The target is a nuclear transport factor 2 family protein from Rhizorhabdus.

Target sequence: MAALTACSVEERGALEAVAIAYCRAVDRIGDVDGVLDLFTPDAVYDLSGIGMGEFAGHEGIRGFFEAAFPTMTHAAHYVSNFAVLAFDGPSAEAEGYVHAFARNVDGSMIDVKACYRFAFALDDAGWKISGLSIRLLLPPAS

Starting binder: SFKGMTVEEKRKEVLKLLKELVPSGNNSLAPFMYNVTTKVIDKISNSDLDSMLEFIEEQLELSK

Predicted starting complex, target first:
């Protein structure tokens, strides 16, 4: 029904910019408030697709990143193939392919090819992530 | 099967299986999953524990 609402080039760019801002914020490792600022207060961060469960609201998302950032020394997330799937005024959904590289404190390396599904909501400060889920595009390789 | 396990038993099993997954080489996320899950295990819902157990068991089977 509402999924056929046209999305302008400018609006697509704004949504993609939020997805890129997310990747860059996570890559700073330790900037929990910078990550949370991109999410609505009630957002859901759903990591069930990589076997880690779901983290709800700023409280849950903070808990996740406070646990995660100390385990890492380096990170790089590359988002591509960004596609708006639904656009309905103050809300939108999109997907992006994310190639995630990271180095853990023990020296082990993460190399993940995933599809991130974003739900966005527009507020006075601009577009925010109201939901983010991750599914693997390829099995995690050794 | 995880049927009949308490939440506490599921938490221990999740961490045990994740620890086994790390040296298996089947999943490059495993060290991350283990280290983070250890810190947040008390906040994970019963239904999420079930899903996690299924996911990790599946990952462990990939080495066979």
């Amino acid at each position: 029904m509402a999924a056929l609402t046209a999305c302008s080039v400018e609006e697509r760019g704004a949504l993609e910019a939020v997805a890129i801002a997310y990747c860059r914020a996570v890559d700073r490792i330790g900037d929990v408030d910078g990550v949370l600022d991109l999410f609505t207060p009630d957002a859901v961060y759903d990591l069930s697709g990589i076997g880690m469960g779901e983290f709800a609201g700023h409280e849950g998302i903070r808990g996740f990143f406070e646990a995660a950032f100390p385990t890492m020394t380096h990170a790089a997330h590359y988002v591509s193939n960004f596609a708006v799937l639904a656009f309905d005024g103050p809300s939108a959904e999109a997907e992006g392919y994310v190639h995630a590289f990271a180095r853990n404190v023990d020296g082990s390396m993460i190399d993940v090819k995933a599809c991130y599904r974003f739900a966005f909501a527009l507020d006075d400060a601009g577009w925010k992530i109201s939901g983010l889920s991750i599914r693997l595009l390829l099995p995690p390789a050794s | 099967s995880f049927k009949g396990m308490t939440v506490e038993e599921k938490r221990k099993e999740v961490l045990k299986l994740l620890k086994e997954l790390v040296p298996s080489g089947n999943n490059s996320l495993a060290p991350f999953m283990y280290n983070v899950t250890t810190k947040v295990i008390d906040k994970i819902s019963n239904s999420d524990l079930d899903s996690m157990l299924e996911f990790i068991e599946e990952q462990l089977e990939l080495s066979k």

Every structure and binding outcome here is a computational prediction, not a measurement.

## Step 1: N27I + L29F

For this binder, N27I + L29F is predicted to be roughly binding-neutral. Loop position 27 rests against target Pro140 with either side chain. In helix 2, Phe29 keeps the leucine's contacts with target Ile50, Ile110 and Val112 and adds Leu136. The extra nonpolar contact brings no clear benefit, so the starting binder remains the working design.

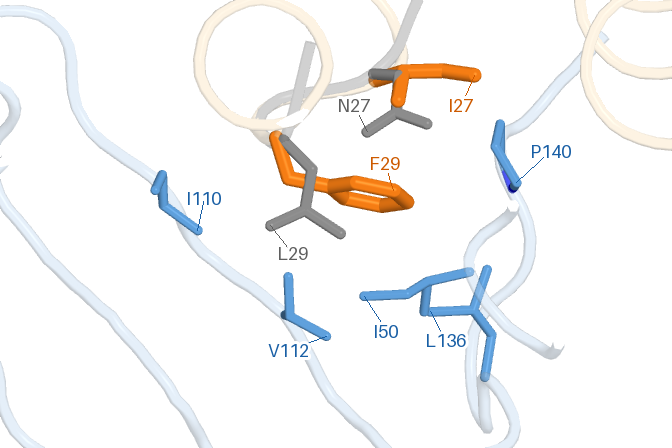
L29F and N27I, with old side chains in gray and new ones in orange, beside target Ile50, Ile110, Val112, Leu136 and Pro140 in blue. These views use one predicted model apiece and draw its polar contacts as dashes; the text goes by what most predictions agree on, which may be fewer bonds.

## Step 2: G25F + N26Q + F55I

If the binder takes on G25F + N26Q + F55I, its engagement will likely be severely impaired. Loop positions 25 and 26 at most graze the target. In helix 3, Ile55 keeps target Gly51 but loses Ile50, and binder Asn35 leaves target Thr71. Losing the aromatic ring is a plausible cause, though it is not tested alone.

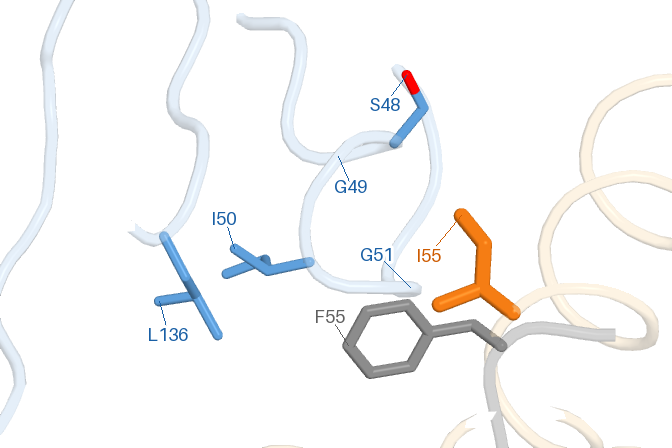
F55I beside target Ile50, Gly51 and Leu136.

## Step 3: S28Y

Weaker binding is computed for S28Y. The binder's loop serine hydrogen-bonds to the backbone of target Asp111, whereas tyrosine gives up that bond and lies against target Pro140. The large ring may fit this loop position poorly.

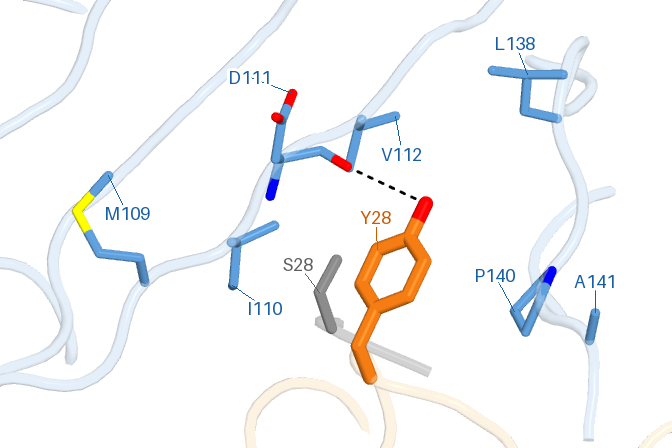
S28Y near target Ile110, Asp111 and Pro140.

## Step 4: N27P + M33F + D48N

N27P + M33F + D48N is likely a major setback. Pro27 still meets target Pro140, while Phe33 in helix 2 trades target Gly51 for Ile50. In helix 3, Asn48 loses the hydrogen bond to the backbone of target Glu54. Binder Leu29 also comes off target Ile50 and Ile110, so the damage cannot be traced to one replacement.

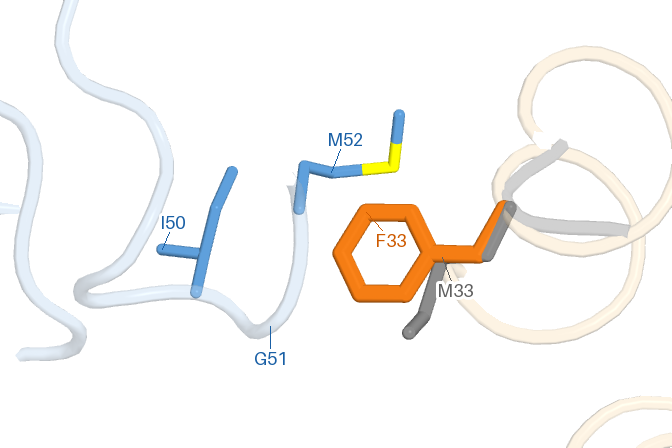
M33F beside target Ile50, Gly51 and Met52.

## Step 5: K39R

For this binder, K39R is expected to make little difference to binding. Both long, positive side chains lean from helix 2 onto target Ala67. The lysine's hydrogen bond to that residue's backbone disappears, as does the bond from binder Ser28 to target Asp111, suggesting that neither is indispensable.

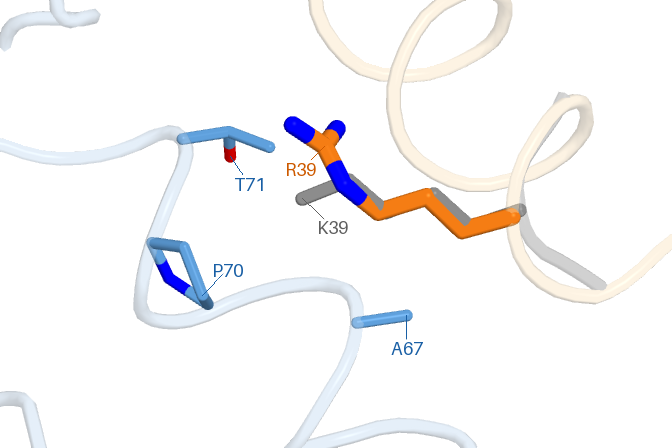
K39R near target Ala67, Pro70 and Thr71.

## Step 6: V40A + D48L + M52L

With V40A + D48L + M52L, engagement will likely be greatly impaired. In the working design, Val40 meets target Phe55, Asp48 bonds to the backbone of target Glu54, and binder Met52 touches the target's own Met52. The variant cannot be placed reliably, so lost packing and a lost polar anchor are only possible explanations.

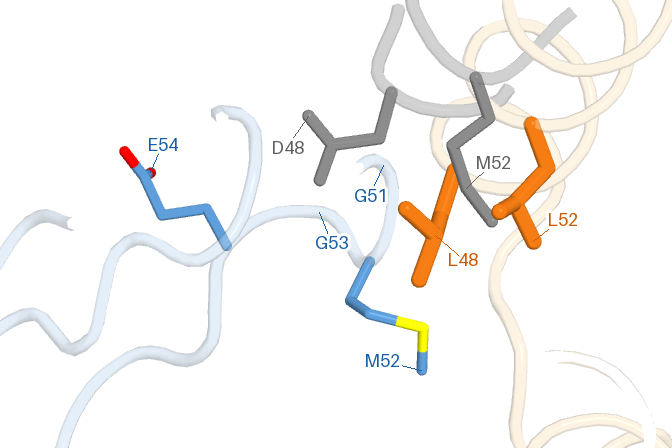
D48L and M52L with target Gly51, Met52, Gly53 and Glu54.

## Step 7: S28T + L29N + F32L

Computed binding is weaker for S28T + L29N + F32L. Thr28 preserves the bond to target Asp111, but Asn29 loses target Ile50 and Ile110. In helix 2, Leu32 no longer reaches target Met52 or Phe64. Thinner coverage of this hydrophobic surface may explain the combined result.

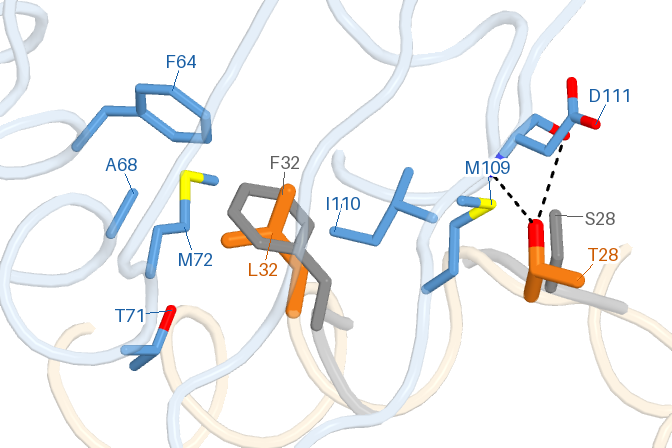
F32L and S28T among target Phe64, Ala68, Met72, Ile110 and Asp111.

## Step 8: N27W + F55G

N27W + F55G is likely a large setback. Trp27 spreads beyond target Pro140 onto Ile50 and Leu136, while Gly55 loses the phenylalanine's hold on target Ile50 and Gly51. Glycine can also loosen a helix. As in step 2, the result hints that binder Phe55 matters, without isolating it.

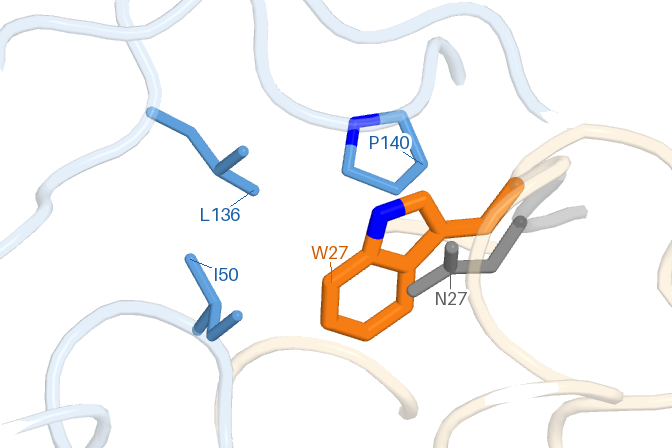
N27W beside target Ile50, Leu136 and Pro140.

## Step 9: F32Y

For this binder, F32Y is predicted to hinder binding. Either ring sits among target Met52, Phe64, Ala68, Met72 and Ile110, so the contacts do not explain the loss. One possibility is the cost of burying a hydroxyl in a nonpolar pocket.

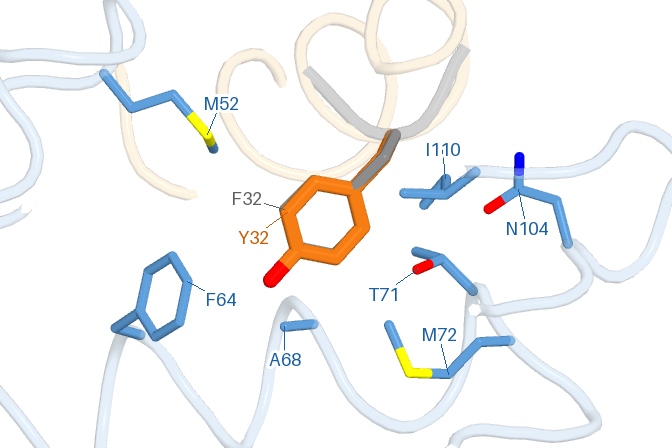
F32Y among target Met52, Phe64, Ala68, Met72 and Ile110.

## Step 10: N35R

If the binder takes on N35R, its engagement will likely stay much the same. The helix 2 arginine keeps the contact with target Thr71 and adds a salt bridge to target Asp106. Competition from water may leave that pairing little net value, and the replacement is not kept.

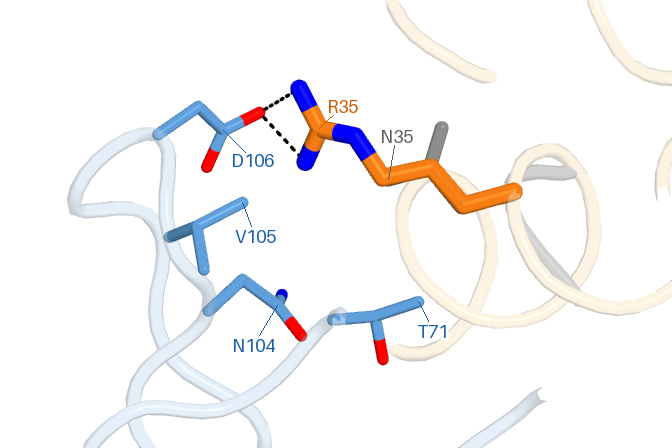
N35R near target Thr71 and Asp106.

## Step 11: S28D + F32Q

Much weaker binding is computed for S28D + F32Q. Asp28 still bonds to the backbone of target Asp111, but Gln32 retains only Ile110 from the target's pocket. Binder Lys39 also loses its bond to target Ala67. A polar amide probably fills the pocket poorly, although the new charge at 28 may contribute.

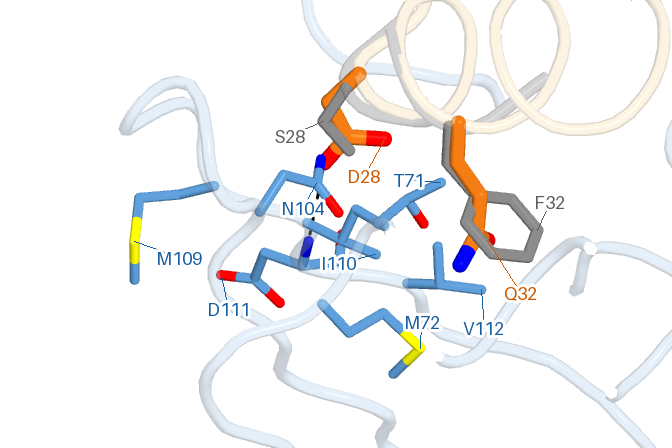
F32Q and S28D near target Met72, Ile110 and Asp111.

## Step 12: S28L

S28L is likely a setback. Like tyrosine, leucine exchanges the hydrogen bond to target Asp111 for contact with target Pro140. Resting a larger side chain on that proline appears to be a poor trade.

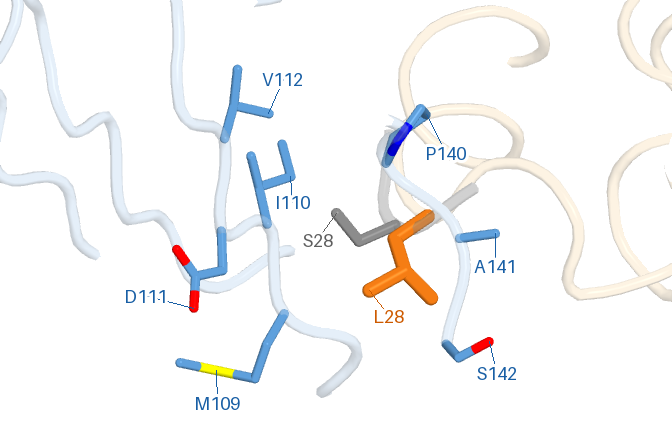
S28L near target Asp111, Pro140 and Ala141.

## Step 13: V40E

For this binder, V40E is modelled as hindering binding. Valine in helix 2 sits against target Phe55, whereas glutamate only brushes that ring and nearby target Gly63, Phe64 and Ala67. A carboxylate seems ill suited to this nonpolar patch.

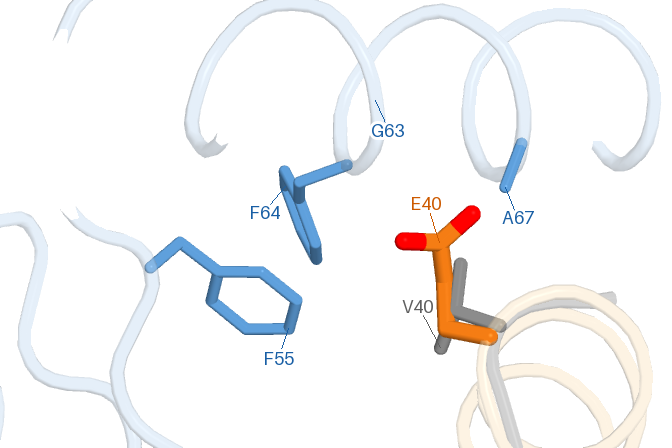
V40E beside target Phe55, Gly63, Phe64 and Ala67.

## Step 14: S28V

If the binder takes on S28V, its engagement will likely be enhanced. Val28 gives up the bond to target Asp111, forms a backbone-to-backbone hydrogen bond with target Pro140 and touches target Ser142. Binder Asn35 loses target Thr71. Compact, beta-branched valine may favor a loop shape that permits backbone pairing, which leucine and tyrosine do not achieve. This variant becomes the working design.

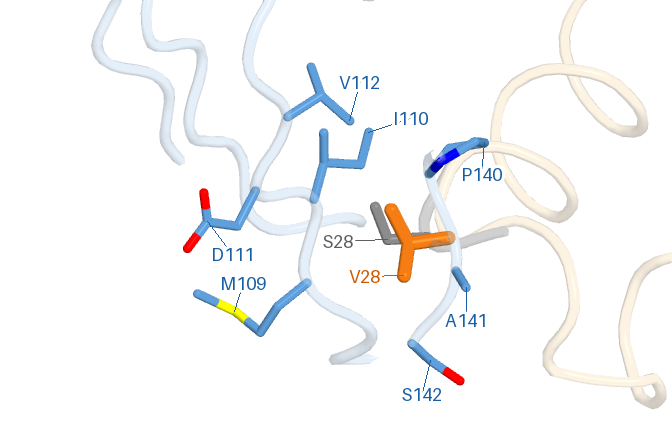
S28V near target Asp111, Pro140 and Ser142.

## Step 15: V28R + M52Y

Computed binding is far weaker for V28R + M52Y. Arg28 loses the valine's contacts with target Pro140 and Ser142 and brings a positive charge close to target Lys113. Binder Tyr52 still meets target Met52. Repulsion and lost backbone pairing are plausible causes, but the tyrosine cannot be ruled out.

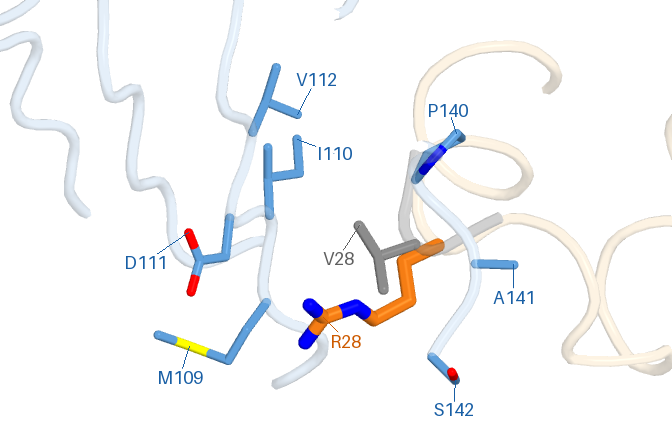
V28R near target Asp111, Pro140 and Ser142.

## Step 16: L29N + E57M

L29N + E57M is likely an improvement. Asn29 exchanges nonpolar contact with target Ile50, Ile110 and Val112 for a hydrogen bond to the backbone of Asp111. Binder Val28 shifts its backbone pairing to target Ala141, and binder Pro31 gains target Ser108. Position 57 in helix 3 makes no lasting contact before or after.

L29N also appears in the weaker variant of step 7, where Phe32 is missing and Thr28 already bonds to target Asp111. Its value may therefore depend on its neighbors, and Met57 may contribute too. Both replacements join the working design.

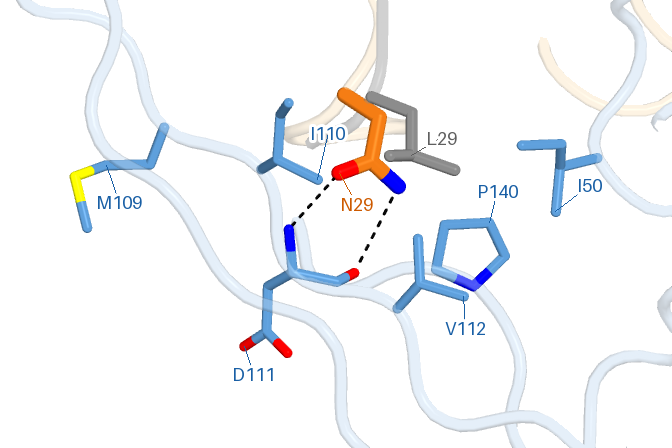
L29N among target Ile50, Ile110, Asp111 and Val112.

## Step 17: G4A + N26K + D48S

For this binder, G4A + N26K + D48S is predicted to help binding. Ser48 keeps the hydrogen bond to the backbone of target Glu54 while removing a negative charge near that glutamate. Binder Met52 shifts from target Gly51 to Gly53. In the loops, Ala4 makes no stable contact and Lys26 only skims the target's C-terminal tail. Relief of repulsion is a reasonable but unisolated explanation. All three are carried forward.

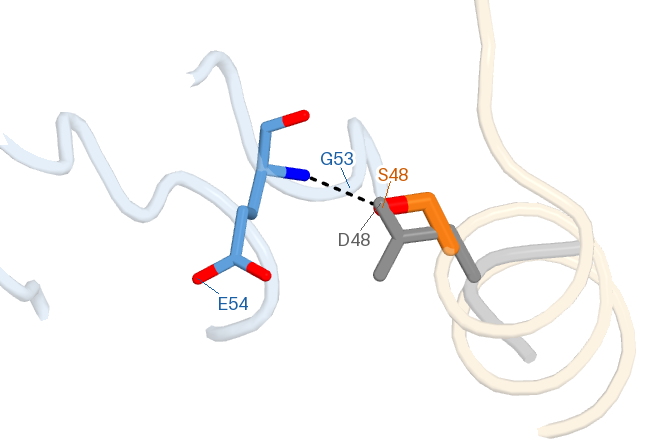
D48S beside target Gly53 and Glu54.

## Step 18: N27R + V28Y + M52N

With N27R + V28Y + M52N, engagement will likely be severely impaired. In the working design, Asn27 and Val28 hold target Pro140 and Ala141, while binder Met52 covers target Met52 and Gly53. No dependable placement emerges for the variant, so disruption of both patches is only an inference. The replacements are dropped.

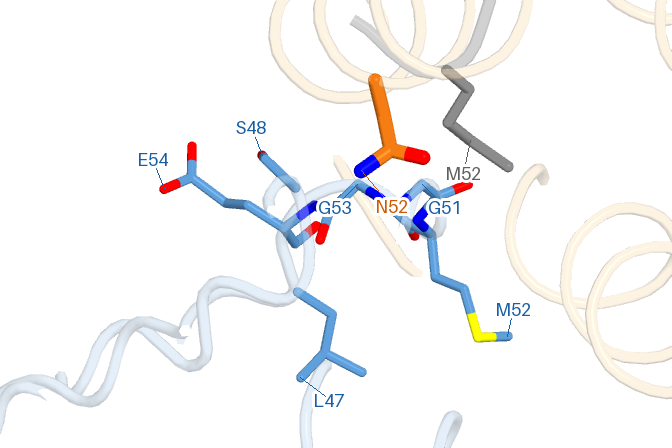
M52N, laid onto the working design's pose, near target Gly51, Met52 and Gly53.

## The resulting design

The best design is that of step 17, carrying G4A + N26K + S28V + L29N + D48S + E57M. It is predicted to bind far better than the starting binder, with a confidently modelled interface.

Final sequence: SFKAMTVEEKRKEVLKLLKELVPSGKNVNAPFMYNVTTKVIDKISNSSLDSMLEFIMEQLELSK

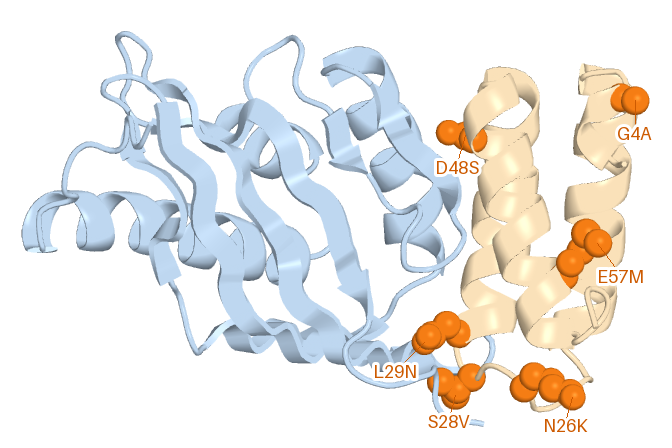
The whole final complex, with the target pale blue, the binder pale orange and side chains that differ from the start as orange spheres.

## What the target wants

The predictions favor a nonpolar core on helix 2. Binder Phe32 fills the pocket of target Met52, Phe64, Ala68, Met72 and Ile110, supported by binder Met33 and Val36, with Val40 against target Phe55. From helix 3, binder Met52 and Phe55 cover the target stretch from Ile50 to Gly53. Both look worth keeping, though they are replaced only in combinations.

Around that core, the predictions favor compact, uncharged residues that bond to the target's backbone: Val28 through its own backbone to target Ala141, Asn29 to target Asp111, and Ser48 to target Glu54. Binder positions 35 and 39 tolerate arginine without clear gain.

They disfavor tyrosine at binder position 32, glutamate at 40, and leucine or tyrosine at 28. Combined replacements also caution against a smaller or polar residue at 32, loss of the ring at 55, and like charges beside target Glu54 or Lys113.